Engineer: The target is a bacterial DUF433 domain-containing protein: MKPEQEEPLVVRDSDILGGIPVFAGTRVPVKTLTDYLEKGHPLDDFLDDFPTVRRAQAQRVLALLGQKLVEQIAA

The starting nanobody, numbered sequentially along its chain, is: QLQLVESGGGLVQAGGSLRLSCTASGSSNLMGWFRQGPGKEREFVAYITRRAGMPYYADSVKGRFTISRDNAKNTLYLQMNSLKSEDTAVYYCAALPPDGRSADVWGKGTRVTVSS

Folding the sequences together gives this model.
């Protein structure tokens, strides 16, 4: 299965919370994931509370955030 | 079917406090409070997640209201402090879908009146 070739990981839709970035296929803000982690809640707590977000989606967002930070510093 | 029953509404003077309760017949991941003031549309107040207990508030109530839940009792609470006349409304307990767009299930509401 190769879902990555079909869609972006995160989308903005003006009808969803005024265009705040959300996980694709959901209305869950990406910021909600980072809020959980910043408050010390593990990824599994987030996924349990927001079951429309798949583990792979959340993990890929976290990996992408780390990659972007490294790229920004190296530039 | 999930049923929600609110209690704790009443008349209170501005600056006062009230604690609302909502007993649910089962559990839901997202539970929250909405309110409808006189001549106004229903508006979001707060919600709280089940596992992590993470609260989220409308800007108009931040710092004054505290949402909490007791999962063992299937009960949702709203502690309202520093009440203002603009907090006068019917307060509804709600269960929200995982994406939080709109409530799936509503209670009948409990009336809160804040006098000046």
């Amino acid at each position: 299965m190769k879902p990555e070739q079909e869609e972006p990981l995160v989308v903005r839709d003006s009808d969803i919370l005024g265009g705040i970035p959300v996980f694709a296929g959901t209305r869950v803000p990406v910021k909600t994931l980072t809020d959980y982690l910043e408050k010390g809640h593990p990824l599994d707590d987030f996924l349990d509370d927001f079951p429309t977000v798949r583990r792979a989606q959340a993990q890929r967002v976290l990996a992408l955030l780390g990659q972007k930070l490294v790229e920004q510093i190296a530039a | 079917q999930l049923q929600l029953v609110e209690s704790g509404g009443g008349l209170v003077q501005a600056g006062g406090s009230l604690r609302l309760s909502c007993t649910a017949s089962g559990s839901s991941n997202l539970m929250g409070w909405f309110r409808q003031g006189p001549g106004k549309e229903r508006e979001f107040v707060a919600y709280i997640t089940r596992r992590a207990g993470m609260p989220y508030y409308a800007d108009s109530v931040k710092g004054r209201f505290t949402i909490s839940r007791d999962n063992a009792k299937n009960t949702l609470y709203l502690q309202m402090n520093s009440l203002k006349s603009e907090d006068t409304a019917v307060y509804y307990c709600a269960a929200l879908p995982p994406d939080g767009r709109s409530a799936d299930v509503w209670g009948k509401g409990t009336r809160v009146t804040v006098s000046s």

Analyst: All structures and binding effects here are computed predictions, not experimental measurements.

Engineer: Is the binder edit P98L predicted to improve binding?

Analyst: No, predicted binding drops. Binder P98 rests against target P51 and T52, while the leucine mutant has no reliable pose to show what replaces those contacts. The start remains the incumbent.

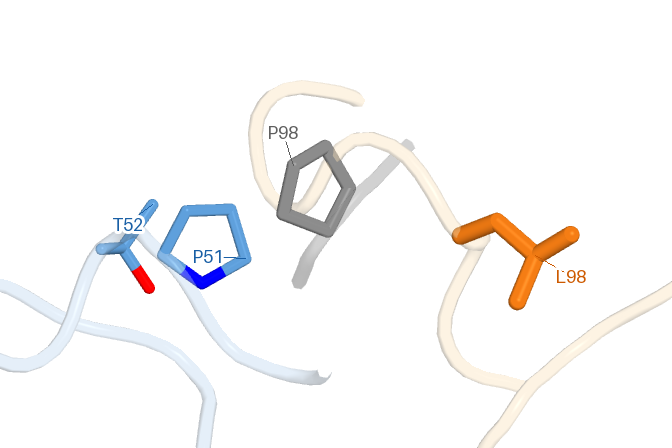
P98L beside target P51 and T52, with the old side chain gray, the new one orange and target residues blue. The close-ups each come from a single predicted structure, whose polar contacts are dashed; some don't hold up in repeat predictions, and the text doesn't count them.

Engineer: If N29D were built, would it be expected to beat the incumbent?

Analyst: Probably not; it would fall short. Binder N29 hydrogen-bonds to the backbone of target D48. The mutant cannot be placed confidently, but a negative charge plausibly suits this acidic stretch poorly.

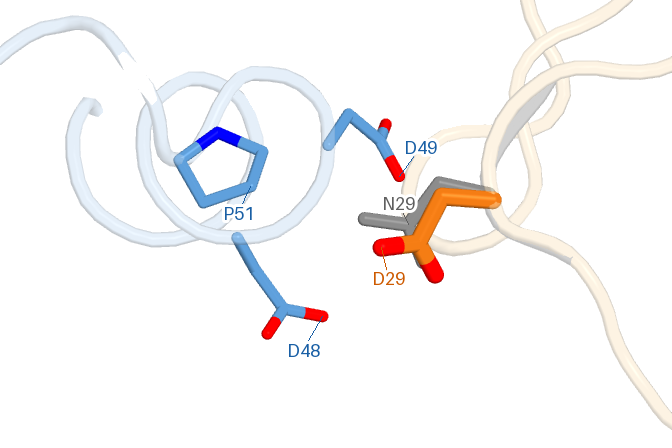
N29D overlaid on the earlier pose, with target D48, D49 and P51.

Engineer: Is L30Y+R101K likely to hurt the interaction?

Analyst: Yes, it is predicted to. Binder L30 touches target F50, and binder R101 lies against target R27 despite their like charges. The mutant's placement is uncertain, and neither edit can be blamed alone.

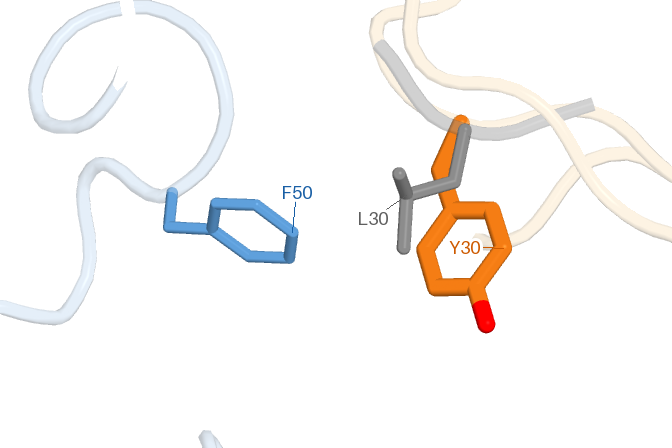
L30Y overlaid on the earlier pose, with target F50.

Engineer: Does L30P make the binder less effective?

Analyst: Yes, far less in the prediction, with no dependable pose. Proline may distort the loop as well as remove leucine's contact with target F50.

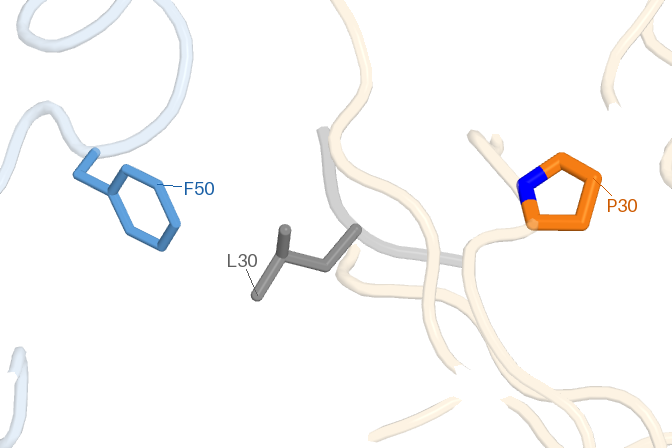
L30P superimposed on the earlier pose, beside target F50.

Engineer: Is M54I predicted to bind more strongly?

Analyst: No, it is predicted to bind more weakly. Binder M54 nestles among target D35, Y36, K39 and H41. No convincing pose emerges for isoleucine, whose shorter, branched side chain may fit less well than flexible methionine.

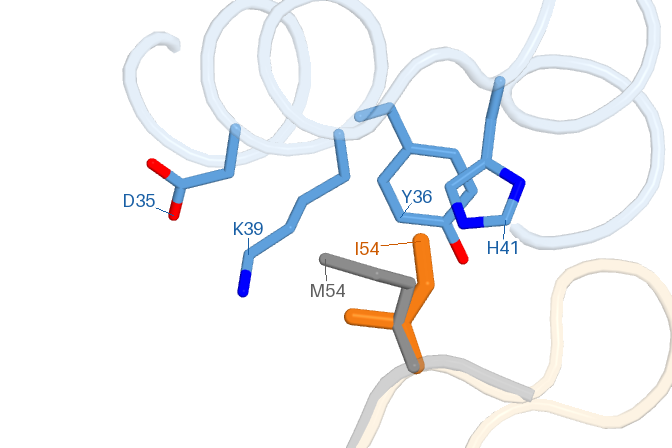
M54I overlaid on the earlier pose, with target D35, Y36, K39 and H41.

Engineer: Label Y56Q as a predicted gain, loss or neutral.

Analyst: Neutral, so the incumbent stays. Binder Y56 only grazes target T32, D35 and Y36, and glutamine just brushes D35. Binder T49 also stops packing against target Y36. The tyrosine seems to contribute little.

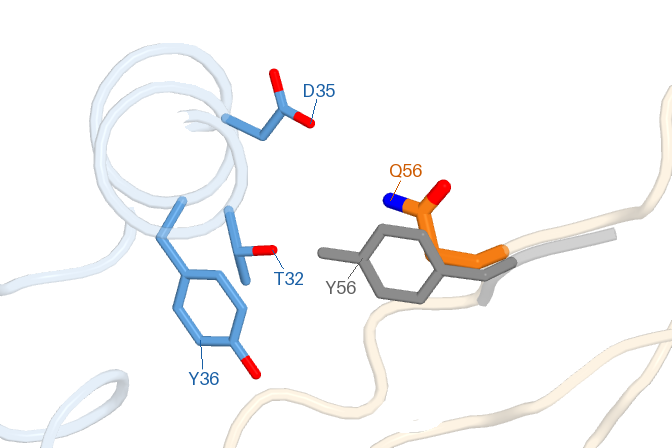
Y56Q near target T32, D35 and Y36.

Engineer: Does P98E+S102T make the binder bind better?

Analyst: Yes, predicted binding goes up, and this mutant becomes the incumbent. Where proline met target P51 and T52, binder E98 lies against target T26, R27, V28 and T52, hydrogen-bonding to T52 and the R27 backbone. Binder T102 skims target R27, whereas serine had no steady contact.

Binder D99 and R101 also gain contact with target L17, and R101 no longer presses on target R27. The new hydrogen bonds may help, but the two edits' contributions cannot be separated.

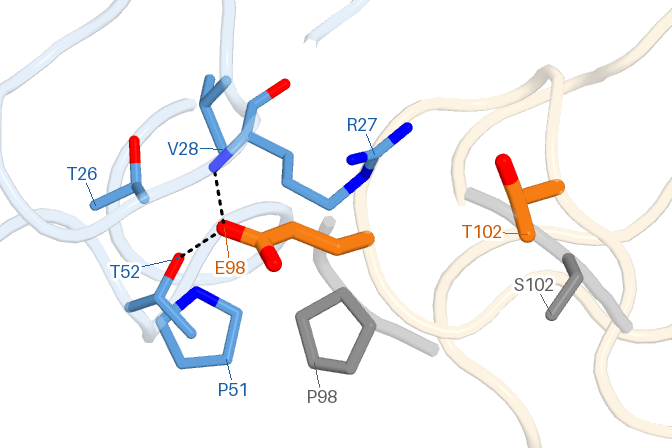
P98E+S102T with target T26, R27, V28, P51 and T52.

Engineer: Would M54V, built on that design, be expected to beat it?

Analyst: Probably not; it would fall far short. Valine keeps methionine's contacts with target D35 and K39 but loses Y36. The pose shifts, and binder T49 loses its hydrogen bonds to target Y36 and D49. New contacts, from binder N29 to target D49 and binder F44 to target L17, apparently cannot compensate. As with isoleucine, this suggests the site needs a long, unbranched side chain.

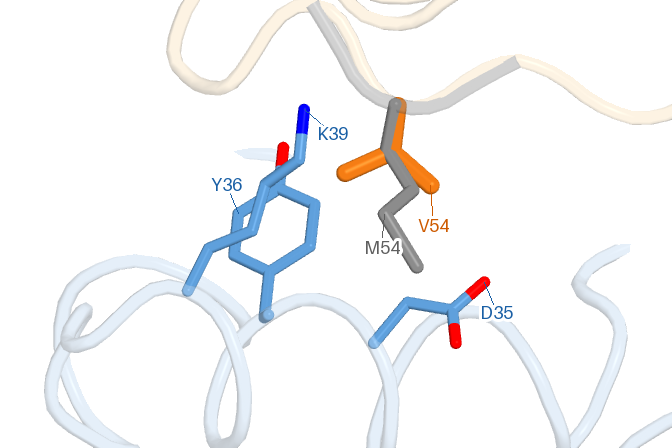
M54V with the old binder overlaid on the new pose, beside target D35, Y36 and K39.

Engineer: Is Y56F likely to harm the interaction?

Analyst: No, it is predicted to help, and it joins the incumbent. Tyrosine's glancing contacts give way to phenylalanine packing against target D35 and Y36. Since glutamine made little difference, the benefit may come from keeping the ring while shedding the hydroxyl, letting it settle against the target helix.

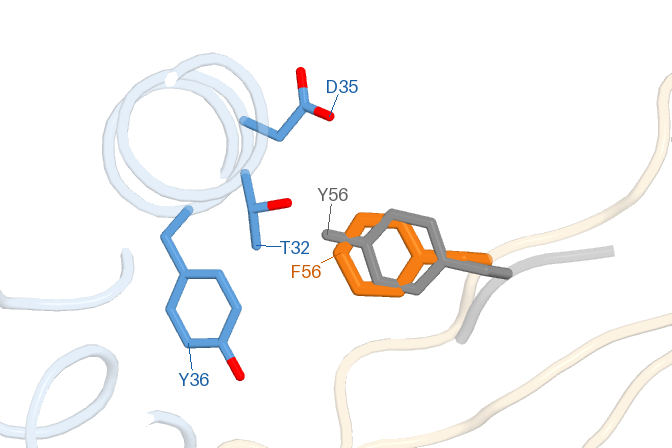
Y56F near target T32, D35 and Y36.

Engineer: Does T49P render the binder less effective?

Analyst: Yes, predicted binding is much weaker. Binder T49 hydrogen-bonds to target Y36 and D49 and sits against both, as well as F50. The mutant has no trustworthy pose. Proline lacks both the hydroxyl and the backbone NH, so it probably disrupts this polar network and the local backbone.

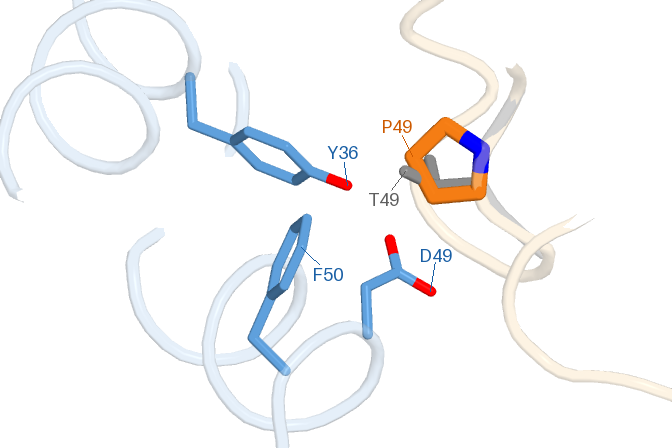
T49P overlaid on the earlier pose, with target Y36, D49 and F50.

Engineer: Is D99Q predicted to bind more strongly?

Analyst: No, its computed binding is far weaker. Binder D99 touches target L17 and R27 and forms a salt bridge with R27. Neutral glutamine meets target F50 instead. Binder F56 also loses its packing on target D35 and Y36, and binder T49 its packing on Y36, so the charge pair may steady the wider interface.

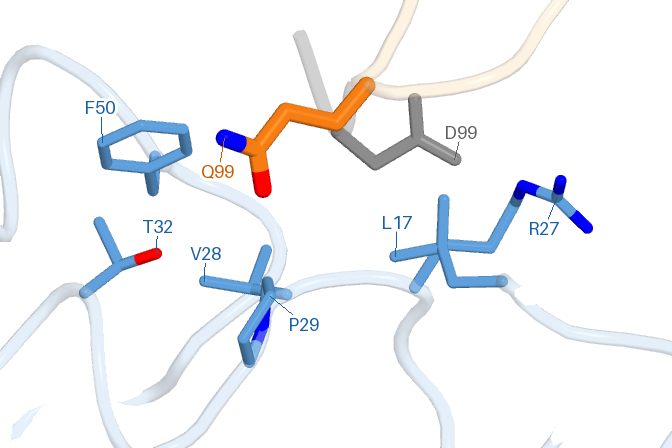
D99Q with target L17, R27, V28, P29, T32 and F50.

Engineer: Is D99E a gain, a loss or neutral?

Analyst: A predicted loss. Glutamate keeps the salt bridge to target R27 but gives up L17, and binder F56 loses contact with target D35. Charge alone seems insufficient; aspartate's shorter reach probably matters too.

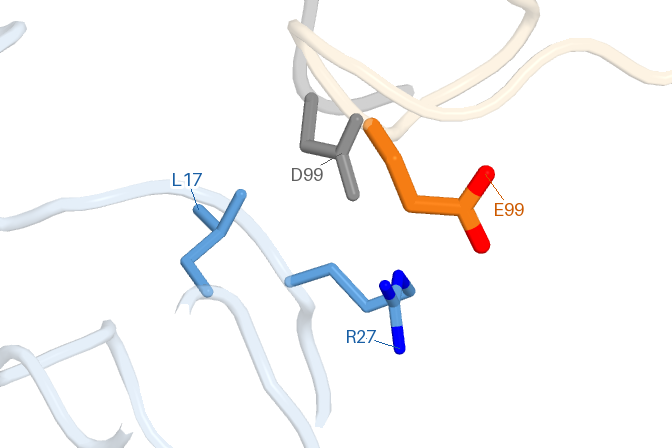
D99E beside target L17 and R27.

Engineer: Does P97A improve binding?

Analyst: Yes, modelled binding rises, and the edit is carried forward. Neither residue at binder position 97 touches the target steadily. Its neighbour E98 gains target F50 while losing T26 and R27, including the backbone hydrogen bond. Removing proline may let the loop settle differently, though the contacts alone don't explain the gain.

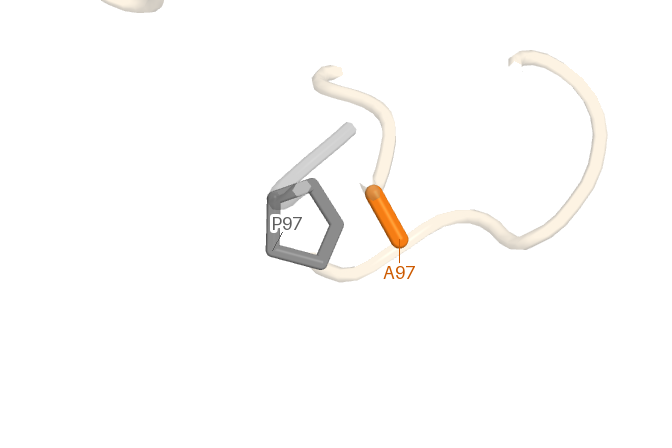
P97A, with no target residue close enough to draw.

Engineer: If R50K+D99W were built, would it be expected to outdo the incumbent?

Analyst: Probably not; it would trail by a wide margin. Binder K50 keeps arginine's backbone hydrogen bond to target D49. Tryptophan lies against target L17, P29 and F50 but forfeits the R27 salt bridge.

Binder R101 regains contact with target R27, while binder N29 loses its hydrogen bond to target D49, and binder T49 and F56 lose some packing. The missing salt bridge is a plausible cause, as with D99Q, but neither edit is isolated.

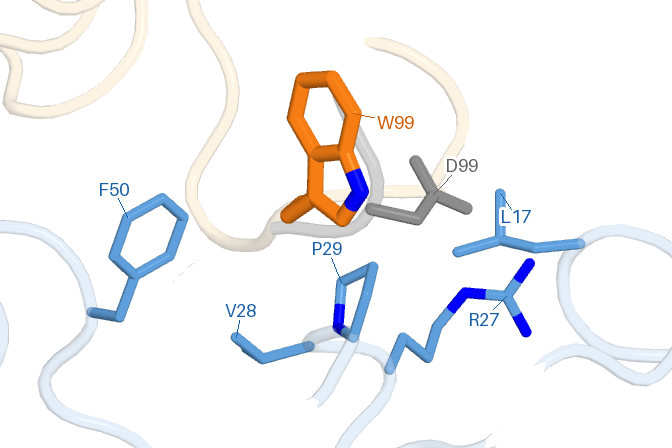
D99W with target L17, R27, V28, P29 and F50.

Engineer: Is R51Y likely to hurt the interaction?

Analyst: No, predicted binding stays about the same, and the incumbent keeps R51. Tyrosine loses arginine's salt bridges to target D45 and D48, but rests on D48 and D49 and preserves the backbone hydrogen bond to D49. Binder A52 also picks up target D45. Either the new packing compensates or those salt bridges add little.

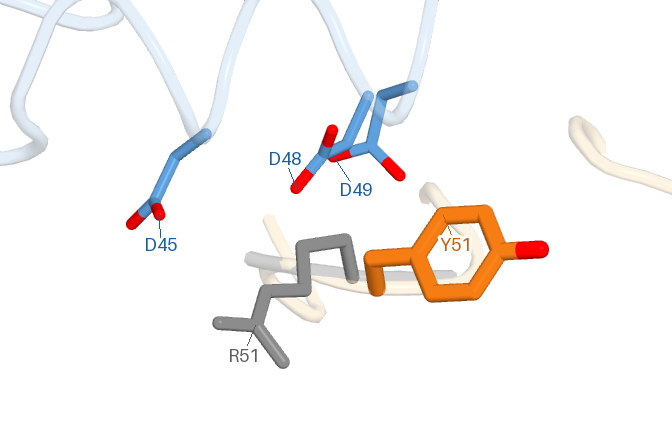
R51Y beside target D45, D48 and D49.

Engineer: Does E98R make the binder less effective?

Analyst: Yes, far less by prediction. Binder E98 contacts target V28, F50 and T52, hydrogen-bonding to T52. Arginine touches P51 and T52 without that bond. Binder D99 loses target L17, though binder Y47 gains target F50. A long, positive side chain may be unwelcome near target R27.

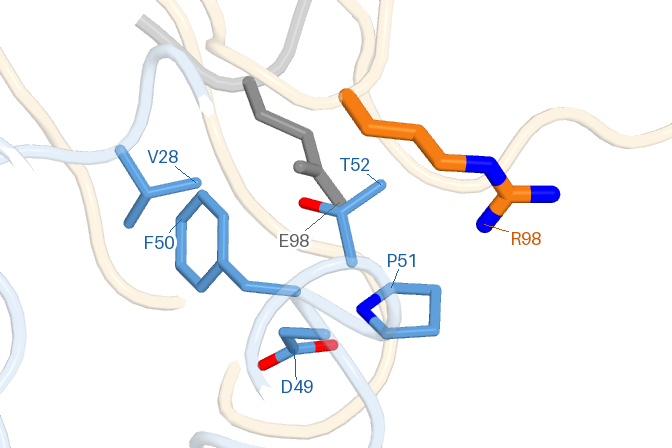
E98R with target V28, D49, F50, P51 and T52.

Engineer: Which design ranks highest overall?

Analyst: The one carrying Y56F+P97A+P98E+S102T, predicted to bind far better than the start: QLQLVESGGGLVQAGGSLRLSCTASGSSNLMGWFRQGPGKEREFVAYITRRAGMPFYADSVKGRFTISRDNAKNTLYLQMNSLKSEDTAVYYCAALAEDGRTADVWGKGTRVTVSS

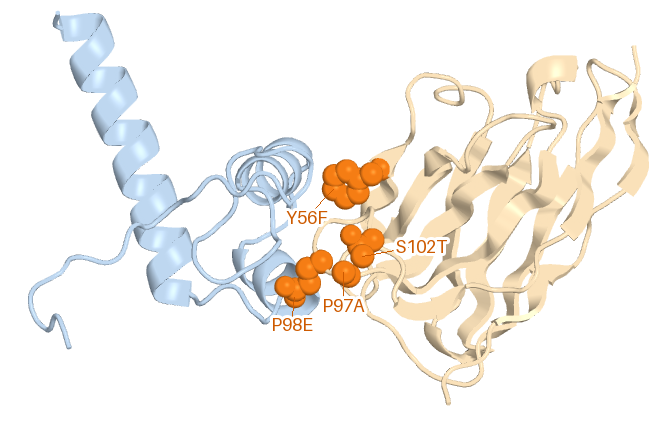
The final complex, with the target pale blue, the binder pale orange and side chains that differ from the start as orange spheres.

Engineer: What does this target want from a binder?

Analyst: Around target Y36 and D49, the predictions favor a small hydrogen-bonding threonine at binder position 49, backbone hydrogen bonds from positions 50 to 52, flexible methionine at 54 and a nonpolar ring at 56. Binder position 51 accepts arginine or tyrosine. Neutral N29 on the binder bonds to the target's acidic stretch through the target backbone, and binder L30 covers target F50.

In the binder's other contact loop, they favor alanine at 97, glutamate at 98 to bond with target T52, and aspartate at 99 to pair with target R27. Binder T102 also hydrogen-bonds to R27 in the final model, though its separate value is unknown.

They argue against proline at binder positions 30 or 49, aspartate at 29, beta-branched residues at 54, leucine or arginine at 98, and lengthening or neutralizing the acid at 99.